The starting design is a 63-residue minibinder that rests its strands and one loop against an SMP-30/gluconolactonase/LRE family protein from Pseudomonadota. Every structure and binding outcome described here is computed, not measured.

Target sequence: PAIRKDAFITGLMHEGPNREAGALYRYDSELNAQTIQRNIALPNGLAWSEDGHTLFFVDSIARSIFRAAYTPNGELEAVMRFAETPAGLGRPDGIALDRAGGLWVCMFNGGCLLRYDRNGSLGECVAMPVPRPTSCCFGEEGLETLFITTARFAMTPSELAEYPDSGDLFAIRPAIAGVPRHLFKECKMGR

Starting design: GISVLVEKSPSQIDITIKSDTNDKKKADKVGKETAKEVRKKYPKTKIYVVIILKSGPYLLDVD

Structure prediction before any mutation:
Amino acid sequence: PAIRKDAFITGLMHEGPNREAGALYRYDSELNAQTIQRNIALPNGLAWSEDGHTLFFVDSIARSIFRAAYTPNGELEAVMRFAETPAGLGRPDGIALDRAGGLWVCMFNGGCLLRYDRNGSLGECVAMPVPRPTSCCFGEEGLETLFITTARFAMTPSELAEYPDSGDLFAIRPAIAGVPRHLFKECKMGR
Amino acid sequence: GISVLVEKSPSQIDITIKSDTNDKKKADKVGKETAKEVRKKYPKTKIYVVIILKSGPYLLDVD
């Protein structure tokens, strides 16, 4: 079944993150929308397992990454918190899954990427030379390179002088290669 | 200086040690001592210690 080929998922912040919850929506090939998860204060990063049966998604305000089973009917089941990111490292944004089931997480205003193992335990922190990593994805032959986008968004002139490489594309080569991602969900989740 | 923040979240306790220098030895010592005190009060809760030096953040292993 090509569930990921026939649809894409996006998060929309409803009105104000503290007053009304955002949601994840699934759009079919005819652009009909289905609400698949409610009560997400600031929906952000998404990642699919390679077999398409597990969806990870981020609520940036809740500093939480959730995991859910993606059923043959296109619904989410067994939604659970996979991990909660540290309070002192900004907010989780983009995510990417590797072949060992580890999850790389861009920490917006945290100046780093975090890696959680398949059980949701935080084990790695890779410092960035800039404070606002936003999205990441694996690429190049073998999916061995993790590309990282960064933002200048809302930075003051003094912040930009301190962090002049803000907005640049960075890359690291983690020990474990990535899983393939569908094009329509990777960069479309970042803003 | 060194600042220490301890925050309890739904699933964990986050200890943030922030320093305006790159003195890793001092920051690690403060982080370890803070985690030891927190563990006395919350012995069953997962603790993450984040050290933020001028050079950037890292995780401190306190197990």
């Amino acid at each position: 079944p090509a569930i990921r080929k026939d649809a894409f998922i996006t998060g929309l912040m409803h009105e104000g993150p503290n007053r009304e919850a955002g949601a994840l929506y699934r759009y079919d090939s005819e652009l009909n929308a289905q609400t698949i998860q409610r009560n997400i204060a600031l929906p952000n990063g998404l990642a699919w397992s390679e077999d398409g049966h597990t969806l990870f998604f981020v609520d940036s305000i809740a500093r939480s990454i959730f995991r859910a089973a993606y059923t043959p009917n296109g619904e989410l089941e067994a939604v659970m918190r996979f991990a909660e990111t540290p309070a002192g490292l900004g907010r989780p944004d983009g995510i990417a899954l590797d072949r060992a089931g580890g999850l790389w997480v861009c920490m917006f205003n945290g100046g780093c990427l975090l890696r959680y193992d398949r059980n949701g335990s935080l084990g790695e922190c890779v410092a960035m030379p800039v404070p606002r990593p936003t999205s990441c994805c694996f690429g190049e032959e073998g999916l061995e390179t993790l590309f990282i986008t960064t933002a200048r968004f809302a930075m003051t002139p003094s912040e930009l002088a301190e962090y002049p490489d803000s907005g640049d594309l960075f890359a690291i080569r983690p020990a474990i290669a990535g899983v393939p991602r569908h094009l329509f969900k990777e960069c479309k989740m970042g803003r | 200086g060194i600042s220490v923040l301890v925050e309890k979240s739904p699933s964990q306790i986050d200890i943030t040690i922030k320093s305006d220098t790159n003195d890793k030895k001092k920051a690690d010592k403060v982080g370890k001592e803070t985690a030891k005190e927190v563990r006395k009060k919350y012995p069953k809760t997962k603790i993450y210690v984040v050290i933020i030096l001028k050079s950037g953040p890292y995780l401190l292993d306190v197990d």

On the polar side of the interface, binder Ser9, Ser11 and Gln12 hydrogen-bond to target Glu84, and binder Asp14 forms a salt bridge with target Arg63. Alongside, binder Tyr48, Val50, Pro57 and Leu59 cover a largely nonpolar target patch that includes Pro86, Leu89, Cys112, Leu122 and Cys125. Each design is made from and compared with the reference, the best design so far.

## Design 1: Asp14 and Tyr58

The binder takes alanine in place of Asp14, the partner of target Arg63, and glutamate in place of Tyr58, which grazes target Cys125. Predicted binding under these edits is severely impaired. No reliable pose emerges, plausibly because the salt bridge is lost, although neither edit is tested alone.

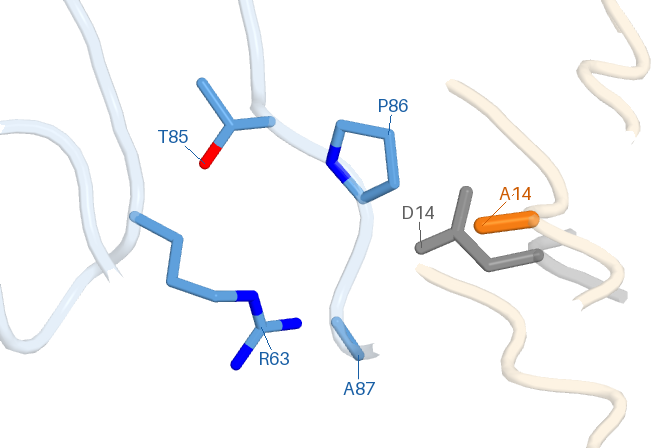
Alanine (orange) in place of binder Asp14 (gray), with target Arg63, Pro86 and Ala87 (blue). Only one of the repeated predictions is pictured each time, with dashes for its possible hydrogen bonds; some don't hold up in repeat predictions, and the text doesn't count them.

## Design 2: Tyr48

Serine stands in place of Tyr48, which lies against target Leu122 and hydrogen-bonds to its backbone. The edit is predicted to weaken binding. The binder's placement becomes uncertain; serine is probably too short to make either contact.

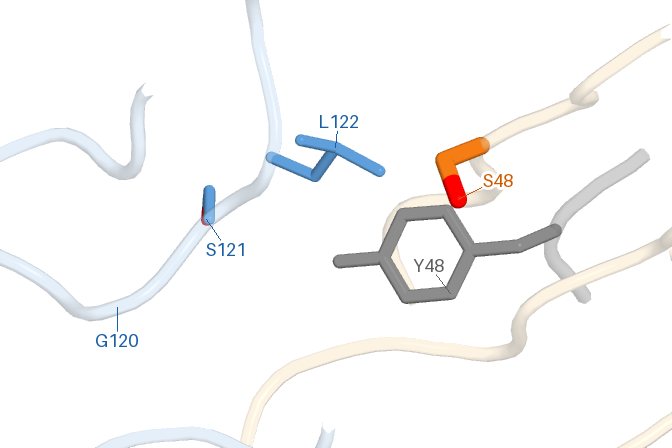
Serine in place of binder Tyr48, with target Gly120, Ser121 and Leu122.

## Design 3: Leu59

Phenylalanine is put in place of Leu59, which contacts target Leu122, Glu124 and Cys125. Modelled binding trails that of the reference by far. No dependable pose is found, suggesting that the larger, rigid ring fits poorly.

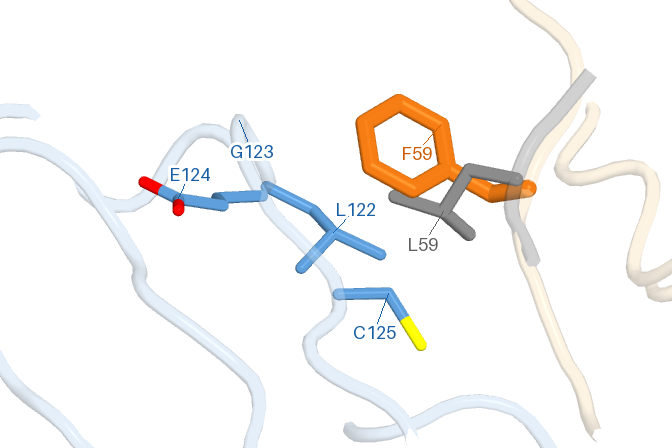
Phenylalanine in place of binder Leu59, with target Leu122, Glu124 and Cys125.

## Design 4: Pro10

A binder loop receives valine in place of Pro10, which only brushes target Arg81 and Glu84. Predicted binding is improved, and this design becomes the reference. Val10 makes a backbone hydrogen bond to target Glu84, probably through the amide hydrogen that proline lacks. Binder Ser9 loses its bond to that glutamate, while binder Leu59 gains contact with target Gly123.

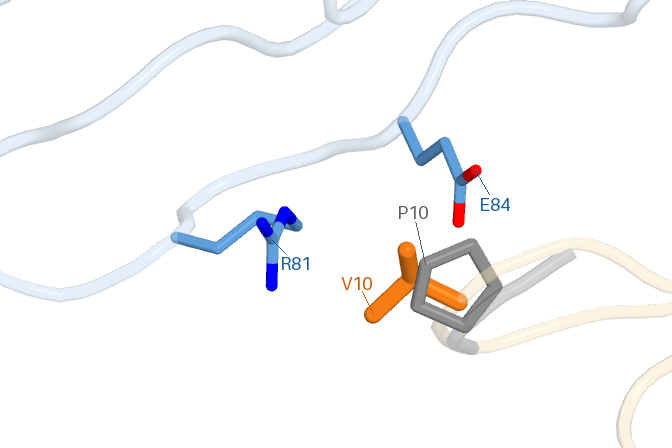
Valine in place of binder Pro10, with target Arg81 and Glu84.

## Design 5: Tyr48 and Pro57

Lysines stand in place of Tyr48, beside target Leu122, and Pro57, which nestles against target Leu89, Cys112, Cys125 and Ala127. The pair is predicted to weaken binding greatly. The pose is unresolved, and either charge may be costly to bury on this nonpolar patch.

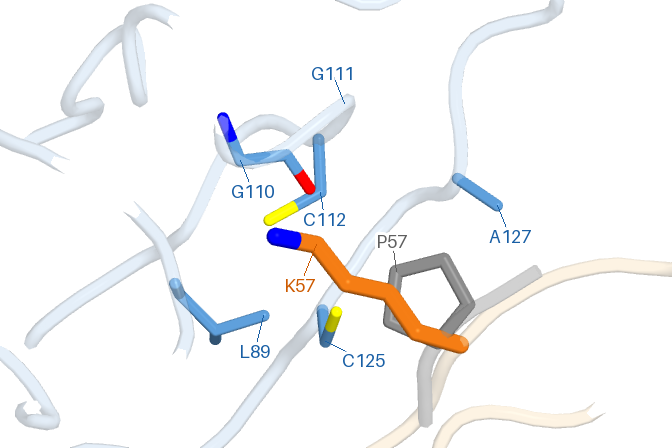
Lysine in place of binder Pro57, overlaid on the earlier pose, with target Leu89, Cys112 and Cys125.

## Design 6: Ser9 and Val50

The edits are glutamate in place of Ser9, which hydrogen-bonds to target Arg63, and leucine in place of Val50, which rests on target Pro86 and Leu89. Computed binding falls far behind the reference. No clear pose results; leucine may crowd the patch, but glutamate could also be repelled by target Glu84.

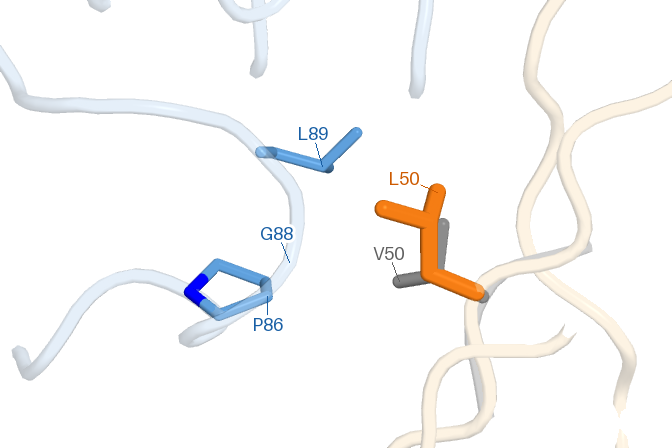
Leucine in place of binder Val50, overlaid on the earlier pose, with target Pro86 and Leu89.

## Design 7: Ser19

The second strand takes alanine in place of Ser19, which has no lasting target contact. Predicted binding is essentially preserved, and the edit is not kept. Alanine likewise stays off the target, which probably explains the indifference, although binder Leu59 loses contact with target Gly123.

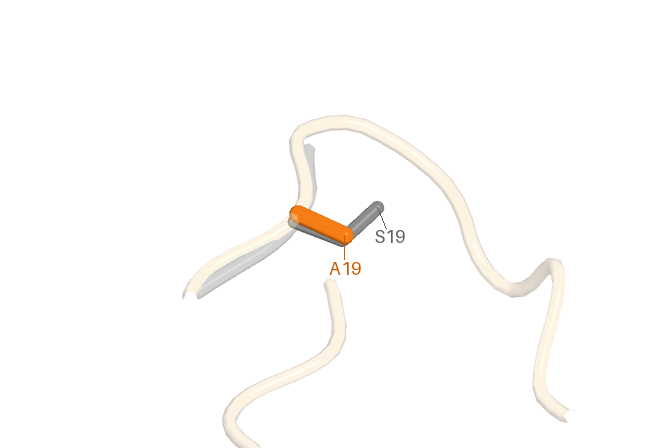
Alanine in place of binder Ser19, with no target residue close enough to draw.

## Design 8: Pro57

Serine is put in place of Pro57, whose ring lies against target Leu89, Cys112, Cys125 and Ala127. This is predicted to weaken binding sharply. The binder cannot be placed reliably, suggesting that a small polar side chain is a poor substitute for the nonpolar ring.

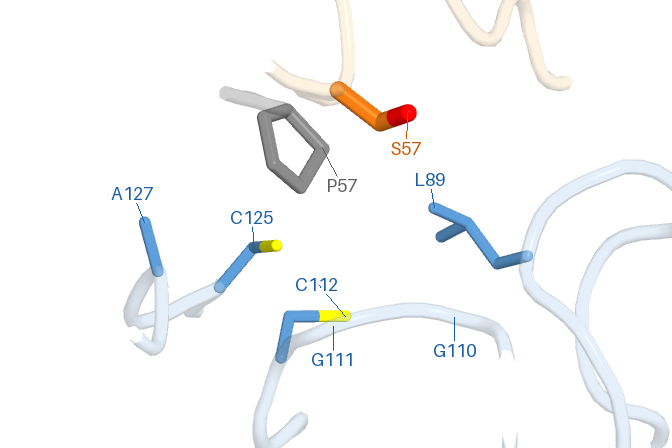
Serine in place of binder Pro57, with target Leu89, Cys112, Cys125 and Ala127.

## Design 9: Gln12

Threonine stands in place of Gln12, a loop residue that leans on target Glu84 and hydrogen-bonds to its backbone. Modelled binding lags far behind the reference. Threonine only skims that glutamate and apparently lacks the reach to keep the bond.

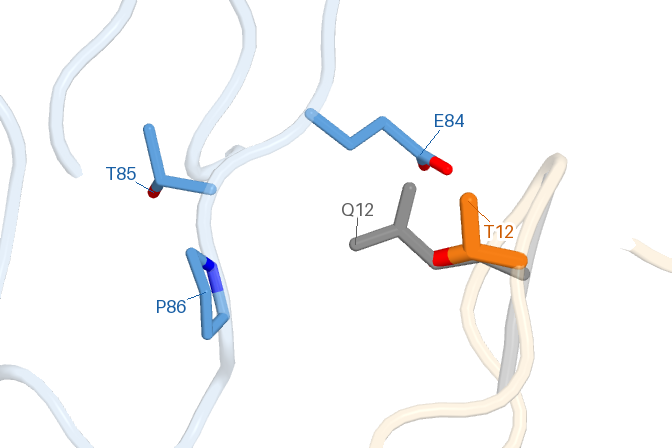
Threonine in place of binder Gln12, with target Glu84, Thr85 and Pro86.

## Design 10: Glu7 and Gln12

This design has glutamine in place of Glu7, which contacts target Ala87, and histidine in place of Gln12, a partner of target Glu84. Predicted binding is strongly impaired. No trustworthy pose remains; histidine may miss the backbone hydrogen bond, but either edit could be responsible.

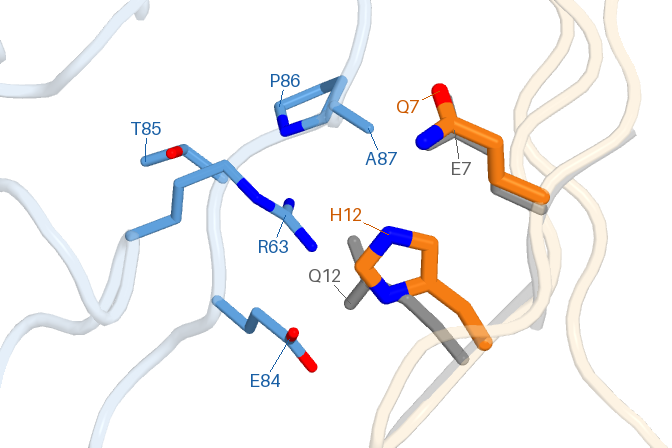
Histidine and glutamine in place of binder Gln12 and Glu7, with target Arg63, Glu84 and Ala87.

## Design 11: Glu7 and Asp14

Tryptophan goes in place of Glu7, beside target Ala87, and methionine in place of Asp14, which bonds to that alanine's backbone and to target Arg63. Together they are predicted to weaken binding greatly. The pose is uncertain. Methionine cannot form the salt bridge, and tryptophan's bulk may also interfere.

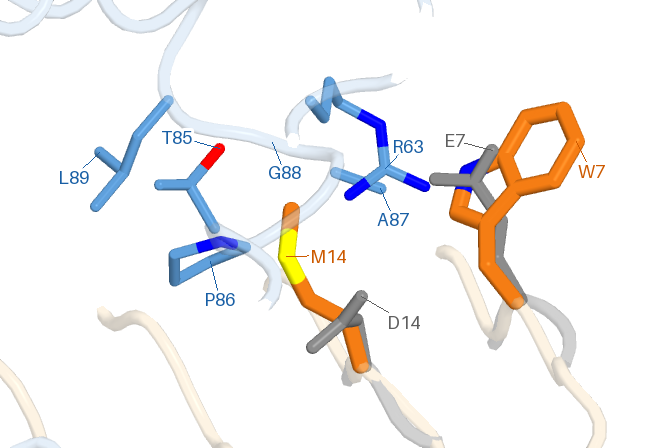
Methionine and tryptophan in place of binder Asp14 and Glu7, overlaid on the earlier pose, with target Arg63 and Ala87.

## Design 12: Val50

The third strand takes phenylalanine in place of Val50, which sits on target Pro86 and Leu89. Computed binding falls far short of the reference. As in the design with leucine here, no reliable pose appears, suggesting little room for a larger side chain.

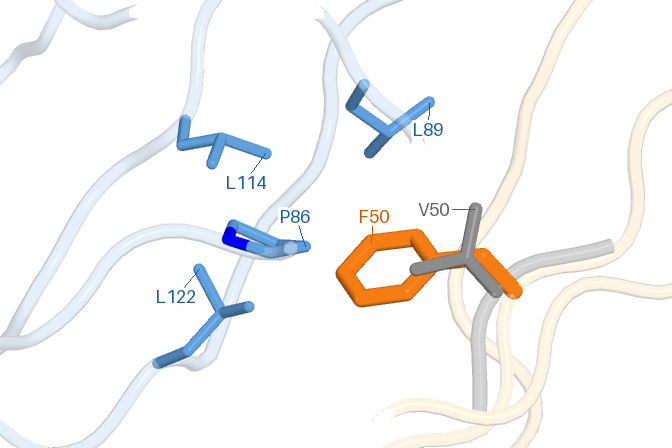
Phenylalanine in place of binder Val50, with target Pro86, Leu89, Leu114 and Leu122.

## Design 13: Glu7 and Tyr58

Glutamine in place of Glu7, next to target Ala87, accompanies methionine in place of Tyr58, in faint contact with target Cys125. Predicted binding is severely impaired. The pose is unresolved, a result that these modest contacts do not explain.

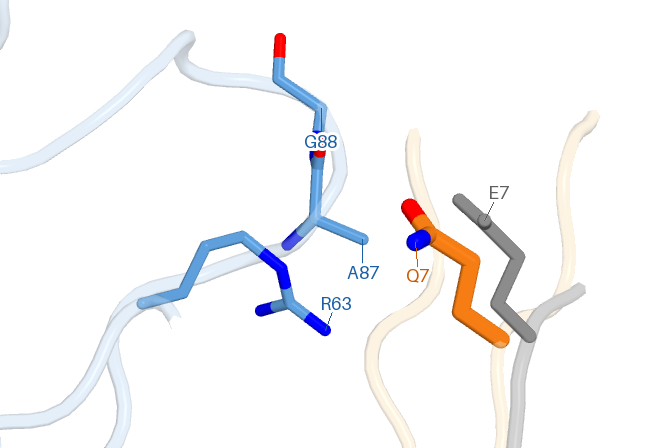
Glutamine in place of binder Glu7, overlaid on the earlier pose, with target Arg63, Ala87 and Gly88.

## Design 14: Ser9 and Asp61

The binder's loops receive glycine in place of Ser9, hydrogen-bonded to target Arg63, and lysine in place of Asp61, which lacks a stable target contact. The pair is predicted to strengthen binding, and both edits enter the reference. Gly9 merely grazes target Glu84, Lys61 finds no steady partner, and binder Asp14 now lies near the like charge of target Glu84. These contacts do not explain the gain; loop flexibility or altered overall charge might.

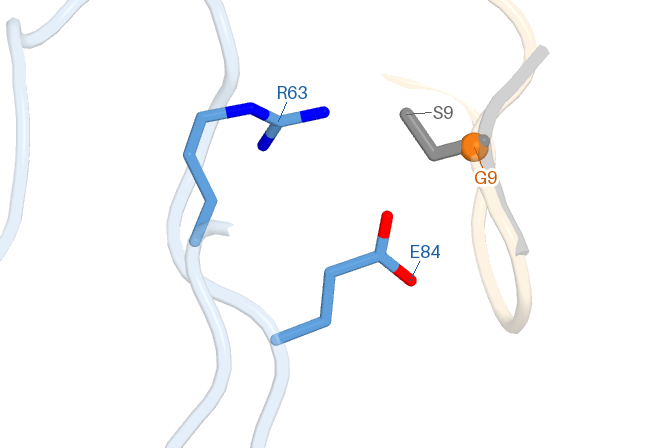
Glycine in place of binder Ser9, with target Arg63 and Glu84.

## Design 15: Leu5

The first strand takes lysine in place of Leu5, which makes no persistent target contact. Modelled binding surpasses that of the reference, and the edit is kept. Lysine makes no such contact either, so the effect is presumably indirect.

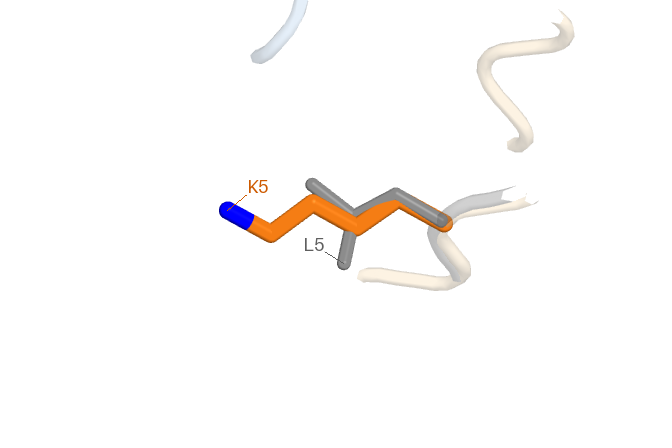
Lysine in place of binder Leu5, with no target residue close enough to draw.

## Design 16: Pro57

Threonine stands in place of Pro57, still seated on target Leu89, Cys112, Cys125 and Ala127. Predicted binding is impaired. Threonine only brushes target Leu89, Cys125 and Ala127, which suggests again that proline's compact ring fits this patch better than a polar side chain.

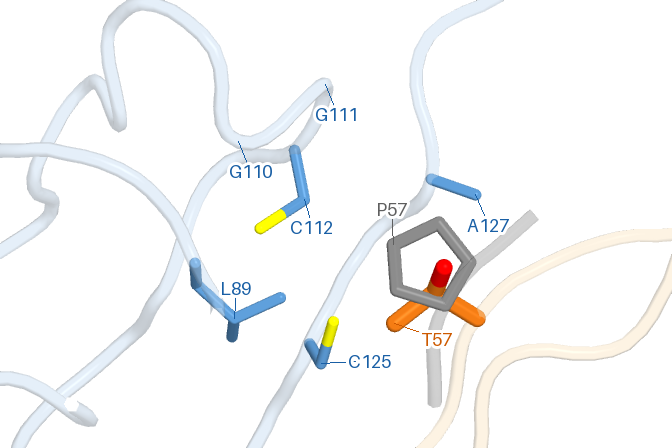
Threonine in place of binder Pro57, with target Leu89, Cys112, Cys125 and Ala127.

## Design 17: Glu7 and Leu59

The edits are aspartate in place of Glu7, against target Ala87, and phenylalanine in place of Leu59, which spans target Leu122 to Cys125. They are predicted to weaken binding greatly. Asp7 keeps its contact, whereas Phe59 trades target Gly123 and Glu124 for Pro86 and Leu114, and binder Tyr48 loses its hydrogen bond to target Leu122. The ring is the likelier cause, given its predicted harm when tried alone.

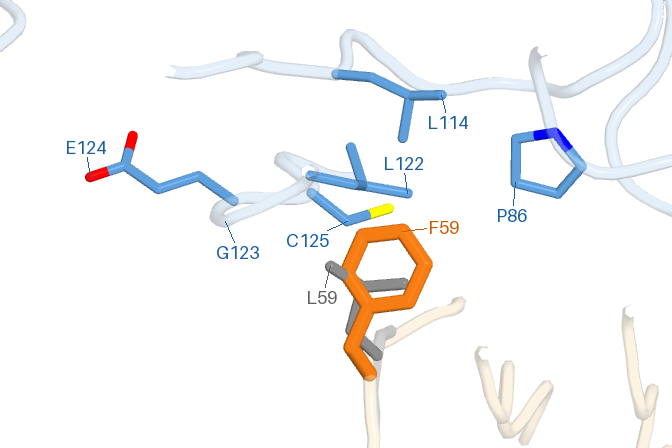
Phenylalanine in place of binder Leu59, with target Pro86, Leu114, Leu122 and Cys125.

## What the target favors

The best design overall is design 15: GISVKVEKGVSQIDITIKSDTNDKKKADKVGKETAKEVRKKYPKTKIYVVIILKSGPYLLKVD

It carries Lys5, Gly9, Val10 and Lys61, has a confidently modelled interface, and is predicted to bind far better than the starting design.

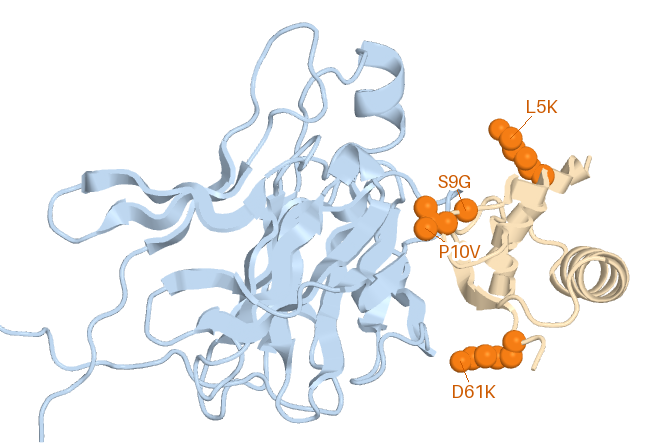
The final complex, with the target pale blue, the binder pale orange and side chains that differ from the start as orange spheres.

The predictions favor a binder loop that engages target Glu84 through the backbone of Val10, through Ser11 and through the long polar side chain of Gln12. They also appear to favor an acidic Asp14 facing target Arg63, although it is only edited in pairs. The same caution applies to retaining binder Glu7.

On the nonpolar patch, they favor a close fit from the binder: compact Val50, the ring of Pro57, aliphatic Leu59, and a Tyr48 long enough to reach the backbone of target Leu122. They disfavor added bulk at binder positions 50 and 59, polar residues at 57, and shorter side chains at 12 and 48. The predicted gains leave all these side chains intact and come from edits in the loop and outside the contact surface.